The target is lysozyme from Pseudomonadota.

Target sequence: MKAEDLIRHHEGFRSRPYRCTAGKLTIGYGRNIEDNGITRDEAEQLLANDVYDCRQVLIRNLLFWDQLDRVRQTVLVDMCFNLGWPKFSQFRKMINALALRDFSLAAKEMLESRWAKQVPNRAGRLIKMMATGEWPEDIERD

Starting minibinder sequence: PPNDVTEEEYEASLEELLPVFRRFEASGYQGEALGMEFIRTVQRITKAMSFARALQFLADLLARA

A model of the two together, with the target as the first chain:
């Protein structure tokens, strides 16, 4: 028997935040996130999971996904991560333009959105990537 | 939508917006004020254009940046 087995038994699993008996915001197997937070390694795993989920949603719903270059695929993942799928799916004119590989029109629809006003810095970078198909210099390759 | 812009107005709009976009780009897309200035200005300019001119304007702007 490992310590993990005993701790899983004693703490139980909760996927939603709750308050422990000491009144601290807690999640999972008794992780006091109020005082301890998460580590960078844990955050990287959460990011990998969330990016994977966004990509899978896009693959399932966008029939043209495999016909896009990696730069434009990355734009869509970033947008879907930012908006969530329900709001992302409302960009119907952008999505229709992408189905026709009309990247100038897709960029125009992004630019004219309320979303662009809400996140102008993020939008500016993503709009240029959409229009040009080029990586920005500050996120070039791993 | 209003009447389309003249060639003179089109070029003036490009000359207005290119330095704004170049500063925004040079900042690494940082600074809320720069991003908002760019987005607001381009939306104002392209709304004064026909659909075809707005597409051409955005293509010209992004090609020169």
């Amino acid at each position: 028997m490992k310590a993990e087995d005993l701790i899983r038994h004693h703490e139980g699993f909760r996927s939603r935040p709750y308050r422990c008996t000491a009144g601290k915001l807690t999640i999972g197997y008794g992780r006091n996130i109020e005082d301890n937070g998460i580590t960078r390694d844990e955050a990287e795993q959460l990011l990998a999971n969330d990016v994977y989920d966004c990509r899978q949603v896009l693959i399932r719903n966008l029939l043209f996904w495999d016909q896009l270059d990696r730069v434009r695929q990355t734009v869509l993942v970033d947008m879907c991560f930012n908006l969530g799928w329900p709001k992302f799916s409302q960009f119907r004119k952008m999505i229709n333009a992408l189905a026709l590989r009309d990247f100038s029109l897709a960029a125009k629809e992004m630019l004219e959105s309320r979303w662009a006003k809400q996140v102008p810095n993020r939008a500016g970078r993503l709009i240029k990537m959409m229009a040009t198909g080029e990586w920005p210099e500050d996120i070039e390759r791993d | 939508p209003p009447n389309d812009v003249t060639e003179e107005e089109y070029e003036a709009s490009l000359e207005e917006l290119l330095p704004v976009f170049r500063r925004f780009e040079a900042s690494g897309y940082q600074g809320e004020a720069l991003g908002m200035e760019f987005i607001r200005t381009v939306q104002r300019i392209t709304k004064a254009m026909s659909f075809a001119r707005a597409l051409q304007f955005l293509a010209d702007l992004l090609a020169r940046a």

Every structure here was predicted, and every statement about binding was inferred from those models rather than measured.

## Variant 1: L58->P

The binder mutation L58->P, in helix 3, was predicted to weaken binding. Neither this variant nor the starting design could be placed reliably on the target, so contacts could not explain the result. Proline lacks the backbone NH that a helix relies on and may have distorted helix 3. The starting design remained the running best.

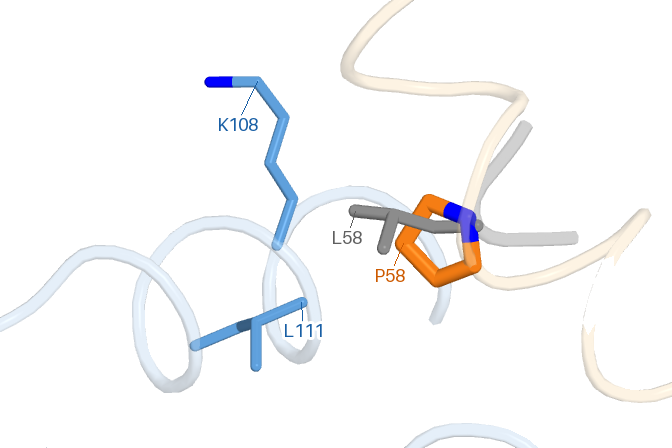
L58->P near target K108 and L111, with the old side chain in gray, the new one in orange and target residues in blue. Dashes in these pictures mark polar contacts in a single prediction; the text counts only contacts that most of the models share.

## Variant 2: G35->Y

With G35->Y in helix 2, the binder was predicted to bind worse than the starting design. Its position on the target was again uncertain, leaving no dependable contacts to interpret. The mutation was dropped.

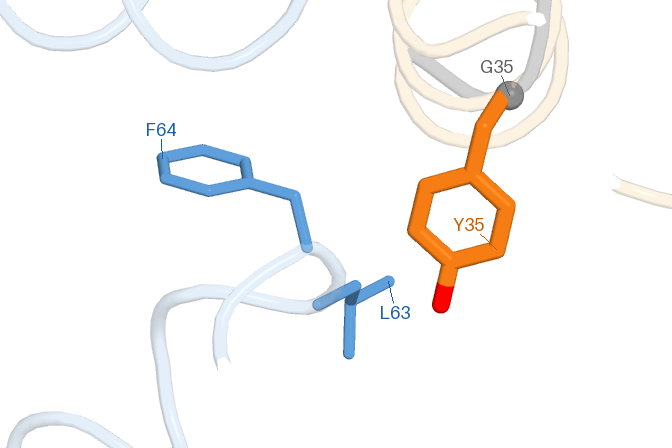
G35->Y with target L63 and F64, the old binder superimposed on the new pose.

## Variant 3: L62->F

L62->F, near the end of helix 3, was predicted to strengthen binding. The binder now took up a well-defined position, with F62 against target I127, K128, A131 and T132. The broad aromatic ring probably covered the nonpolar parts of this helical patch better than leucine could. This variant became the running best.

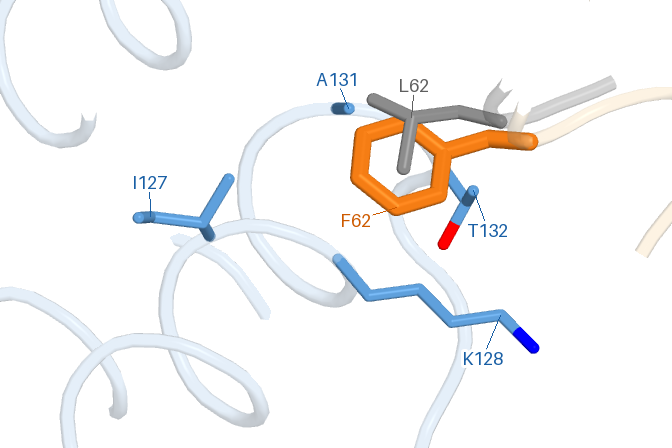
L62->F with target I127, K128, A131 and T132.

## Variant 4: G35->Y

G35->Y, this time on the binder carrying F62, was expected to reduce affinity sharply. G35 had just grazed target P120 and N121, and with tyrosine there the binder no longer docked convincingly. Helix 2 likely passed too close to the target to leave room for a ring. Glycine was retained.

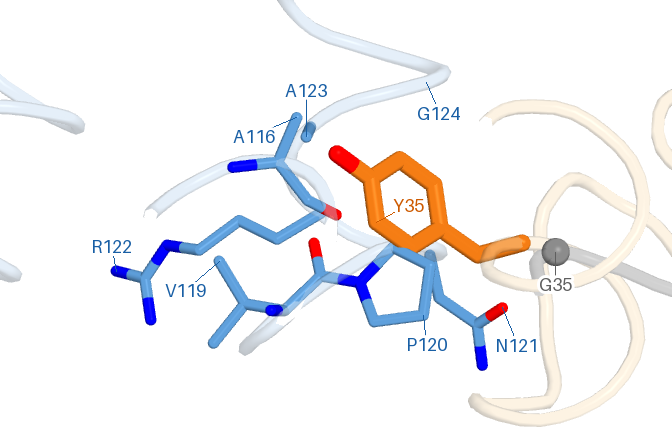
G35->Y superimposed on the earlier design's pose, with target A116 and V119 through G124.

## Variant 5: G31->Y

In the loop before helix 2, G31->Y was predicted to be neutral. Glycine and tyrosine alike made only glancing contact with target N121, so the ring apparently found little to rest on. Elsewhere, binder E25 settled against target K128, while binder F62 lost target T132. The running best was unchanged.

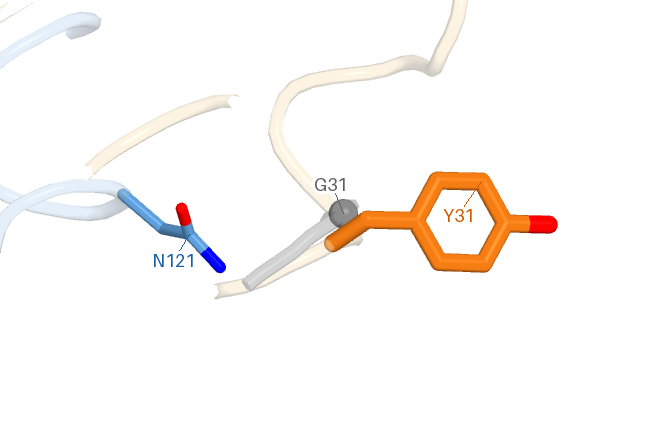
G31->Y beside target N121.

## Variant 6: V42->G

V42->G, in helix 2, was predicted to strengthen binding greatly. Valine had pressed against target L111, which glycine hardly reached. Binder F38 now met target G124, and binder Q43 lay against target E112 and hydrogen-bonded to the backbone of target S113, although binder Q30 lost its backbone hydrogen bond to target N121.

Glycine usually costs a helix some stability, but removing the branched side chain may have let helix 2 seat more closely and brought its neighbors into play. The mutation joined F62 in the running best.

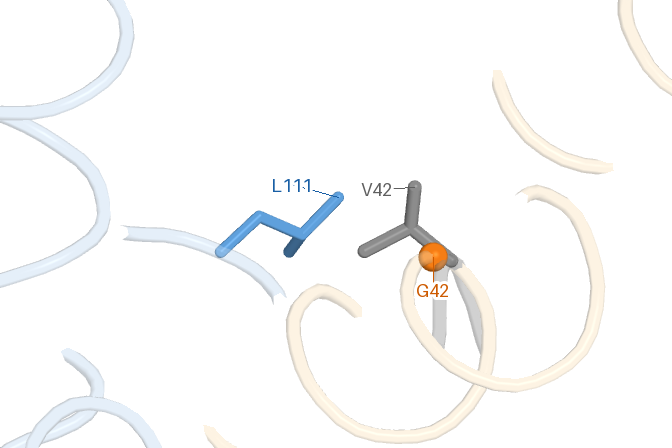
V42->G beside target L111.

## Variant 7: I39->F

The variant with I39->F, also in helix 2, was predicted to bind far worse. Isoleucine had rested on target A116, K117 and P120. Phenylalanine gave up K117 and added target L111, A123, G124 and I127. Binder Y29 gained packing and a backbone hydrogen bond with target N121, binder F38 shifted from target G124 to L111, and binder L58 lost target A107 and L111.

The larger ring may have acted as a wedge, making contacts of its own while lifting helix 3 away. I39 was kept.

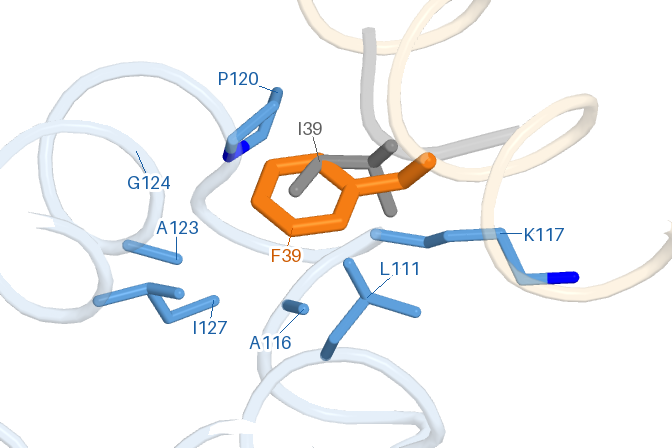
I39->F among target L111, A116, K117, P120, A123, G124 and I127.

## Variant 8: G31->D + L55->A

Together, G31->D + L55->A were expected to enhance affinity. In the loop, D31 only brushed target N121, as glycine had, but the binder gained hydrogen bonds to N121 from E32 and the backbone of Y29. In helix 3, A55 kept leucine's contacts with target S104 and L105 but not K108.

The new hydrogen bonds may account for the gain, though neither mutation was tried alone and the credit cannot be divided. Both were carried forward with G42 and F62.

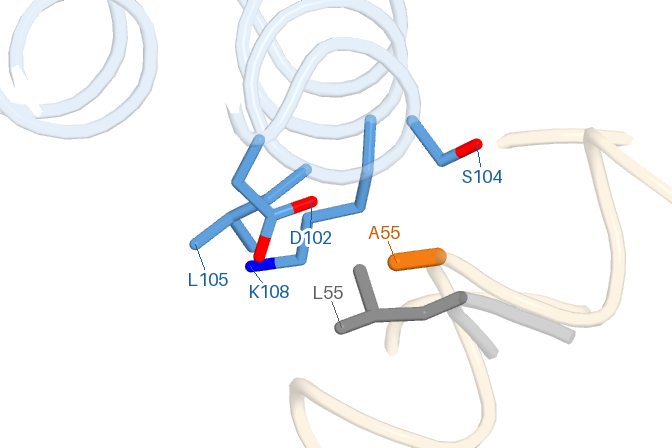
L55->A with target D102, S104, L105 and K108.

## Variant 9: A59->S

A59->S, in helix 3, was predicted to leave binding about the same. Both side chains only skimmed target S104, and the added hydroxyl found no hydrogen-bond partner on the target. The running best kept alanine.

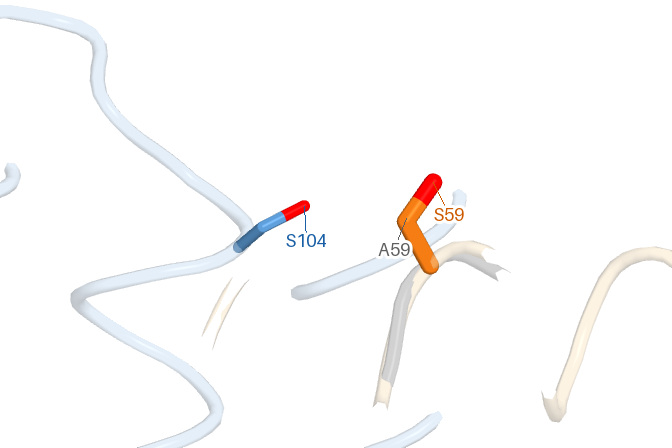
A59->S beside target S104.

## Variant 10: M36->D

The helix 2 mutation M36->D was predicted to be neutral. Methionine had lain across target K117 and P120, whereas the shorter aspartate scarcely reached P120 and formed no salt bridge with K117. Binder E32 also lost its hydrogen bond to target N121. These contacts appeared dispensable, and the mutation was not adopted.

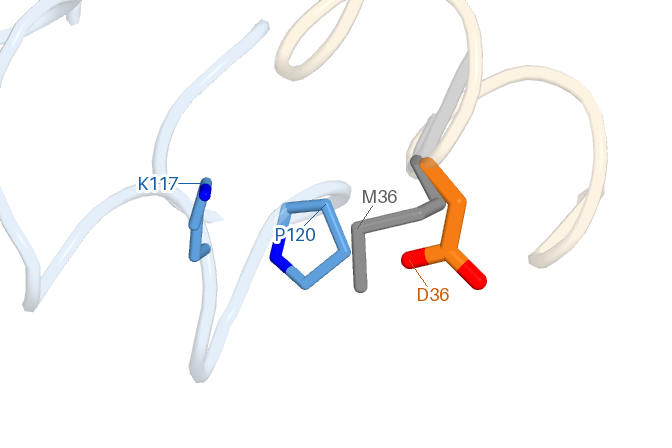
M36->D with target K117 and P120.

## Variant 11: Y29->D + T46->V

Y29->D + T46->V was expected to have little effect on affinity. In the loop, D29 preserved the backbone hydrogen bond to target N121 and exchanged tyrosine's packing against target G124, R125 and D138 for a salt bridge with R125. In helix 2, V46 replaced threonine's hydrogen bond to target E112 with packing against L111 and E112.

Binder G35 gained a backbone hydrogen bond to target N121. Meanwhile, binder G28 and E32 lost their hydrogen bonds to target R125 and N121, respectively, and binder Q43 left target E112. Gains and losses may have balanced, and neither mutation was kept.

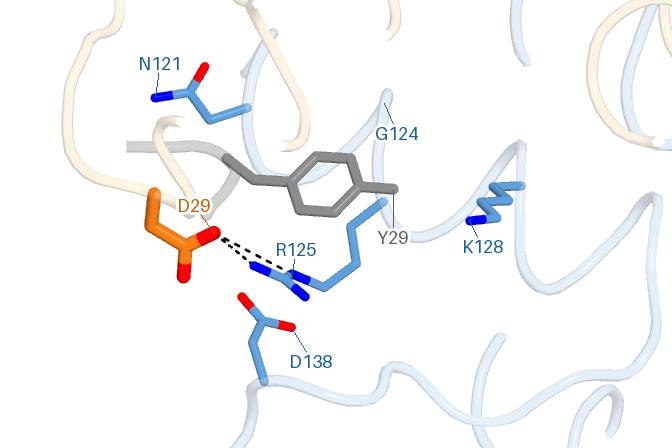
Y29->D with target N121, G124, R125, K128 and D138.

## Variant 12: S13->A + T46->V

With S13->A + T46->V, the binder was predicted to bind about as well as the running best. Position 13, in helix 1, had no consistent contact with the target in either form. Valine, similar in shape to threonine, again traded the hydrogen bond for packing against target L111 and E112. Binder K47 lost target E112, and binder F51 lost target K108. The running best stood.

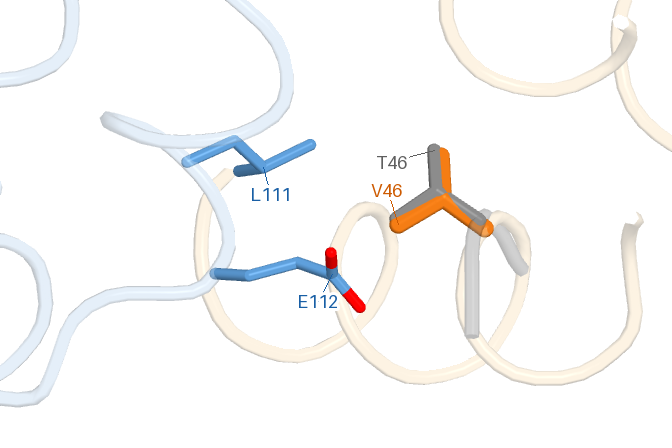
T46->V with target L111 and E112.

## Variant 13: F51->D

F51->D, in helix 3, was predicted to be neutral. The ring had leaned on target K108, while aspartate formed a salt bridge with that lysine and contacted target L105. It also placed a negative charge near target E109, which may have offset the attraction. The mutation was set aside.

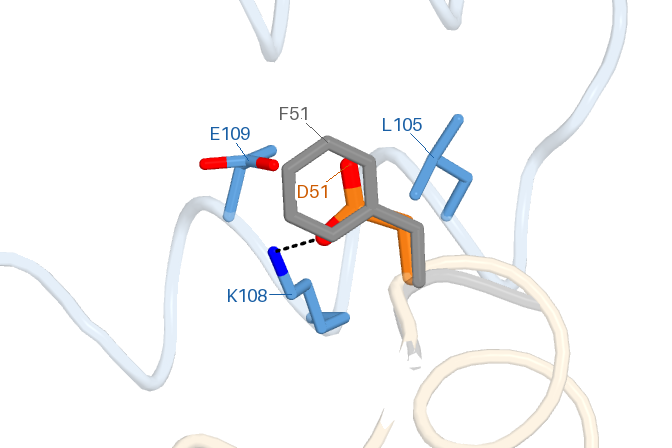
F51->D with target L105, K108 and E109.

## Variant 14: T46->V + F51->S

Little change in affinity was expected from T46->V + F51->S. V46 once more lay against target L111 and E112 in place of a hydrogen bond, and binder K47 lost its contact with E112. S51 made the opposite trade, hydrogen-bonding to target K108 where phenylalanine had packed. Lysine offers both a hydrocarbon stem and a charged tip, which may explain the tolerance at position 51. Neither mutation was carried forward.

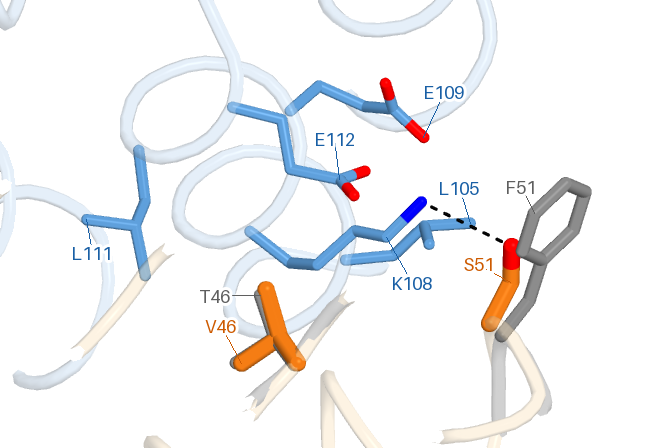
T46->V + F51->S with target L105, K108, E109, L111 and E112.

## Variant 15: M36->F + F62->Q

The combination M36->F + F62->Q was predicted to be deleterious. F36 lost methionine's contact with target K117 and only grazed P120. Q62 still met target K128 and T132 but no longer covered the nonpolar I127 and A131. Binder E25 replaced binder F21 against target K128, binder E32 lost its hydrogen bond to target N121, and binder F51 left target K108.

The loss of hydrophobic cover at position 62 is a plausible cause, although a contribution from F36 cannot be excluded. The running best was retained.

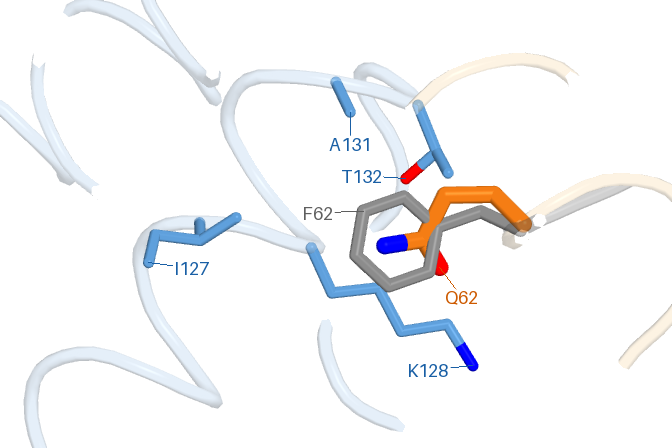
F62->Q with target I127, K128, A131 and T132.

## Variant 16: M36->I

M36->I was predicted to neither strengthen nor weaken binding appreciably. Isoleucine stayed against target P120 but lacked methionine's contact with target K117. As with aspartate, this suggested that reaching K117 from here mattered little. Methionine stayed in the running best.

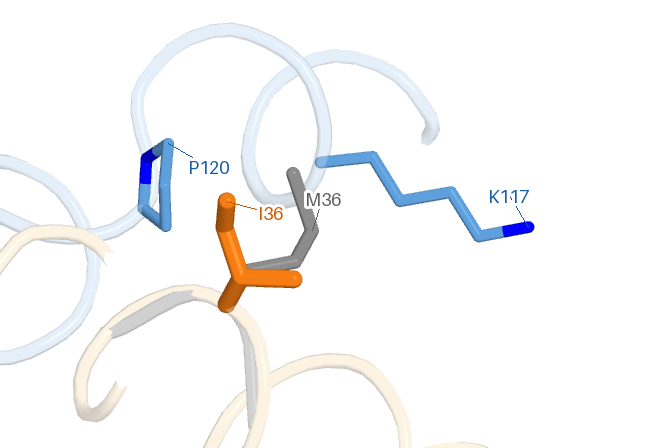
M36->I with target K117 and P120.

## Variant 17: Q30->L + F38->Y

Q30->L + F38->Y was expected to reduce affinity severely. Binder Q30, in the loop, had lightly contacted target N121 and R125, and binder F38, in helix 2, had lightly contacted target G124. The variant could not be docked with confidence, so the cause remained unclear. Leucine may have suited the polar surroundings poorly, or the tyrosine hydroxyl may have lacked room or a partner. Both mutations were dropped.

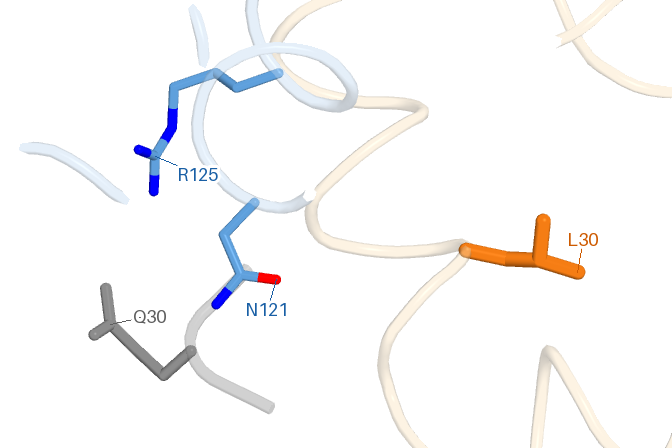
Q30->L superimposed on the earlier design's pose, with target N121 and R125.

## Variant 18: G28->N + F51->Y

The variant carrying G28->N + F51->Y was predicted to bind much like the running best. In the loop, N28 kept the backbone hydrogen bond to target R125 and added contact with target D138. Y51 stayed against target K108 and gained a hydrogen bond to target K93, while binder M36 lost target K117. The added polar contacts may have offered little advantage over contact with water. The pair was not adopted.

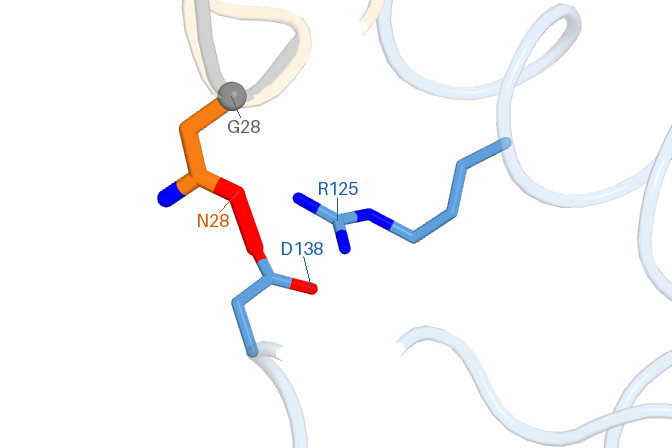
G28->N with target R125 and D138.

## Variant 19: F38->T

F38->T was predicted to be neutral. Phenylalanine had only skimmed target G124, and threonine made no lasting contact with the target. Binder E25 gained packing against target K128, and binder Q30 a backbone hydrogen bond to target N121. Binder F24 and M36 lost target G124 and K117, respectively. The interface apparently did not need a ring at position 38, and the running best was unchanged.

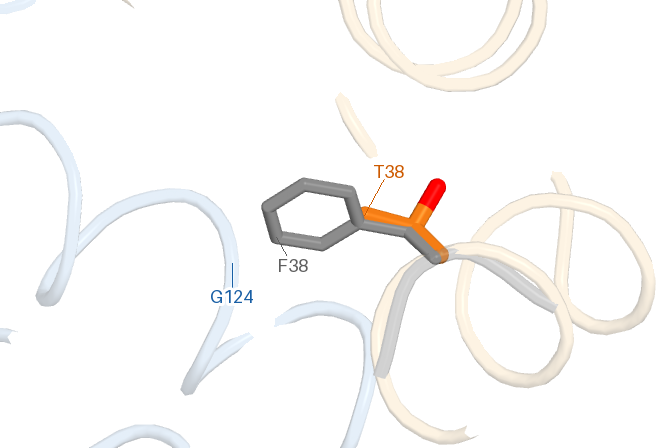
F38->T beside target G124.

## The overall best design

Variant 8 was the best overall, carrying G31->D + V42->G + L55->A + L62->F relative to the starting design. It was predicted to bind far better than the start, and its interface was modelled with confidence.

Final sequence: PPNDVTEEEYEASLEELLPVFRRFEASGYQDEALGMEFIRTGQRITKAMSFARAAQFLADLFARA

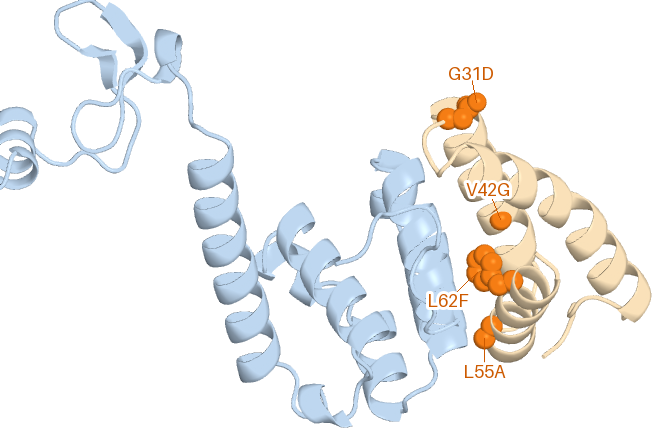
The whole final complex, with the target in pale blue, the binder in pale orange and the side chains that differ from the start as orange spheres.

## What this target wants from a binder

The predictions favor hydrophobic support from binder helix 3. Phenylalanine at position 62 covered target I127, K128, A131 and T132, while L58 lay against target A107, K108 and L111. Alanine at 55 was enough to meet target S104 and L105, though its predicted benefit was seen only together with D31.

Along helix 2, the predictions favor a close fit with little bulk: glycine at 35 beside target P120 and N121, glycine at 42 opposite target L111, and isoleucine at 39 against target A116, K117 and P120. In that arrangement, binder Q43 hydrogen-bonded to the target backbone at L111 and S113.

Around target N121 and R125, the favored design used hydrogen bonds from binder E32 and the backbone of G28 and Y29, and the backbone bonds survived replacement of their own side chains. Helix 1 completed the interface, with F24 against target N121 and G124, and with F21 packing and E25 forming a salt bridge at target K128. Those helix 1 residues were never mutated, so their importance is untested.

Binder positions 46 and 51 accepted both polar and nonpolar side chains, and D36, I36, T38 and S59 were tolerated without predicted gain. The predictions argue against proline at 58, aromatic rings at 35 or 39 and valine at 42, and against the pairs M36->F + F62->Q and Q30->L + F38->Y.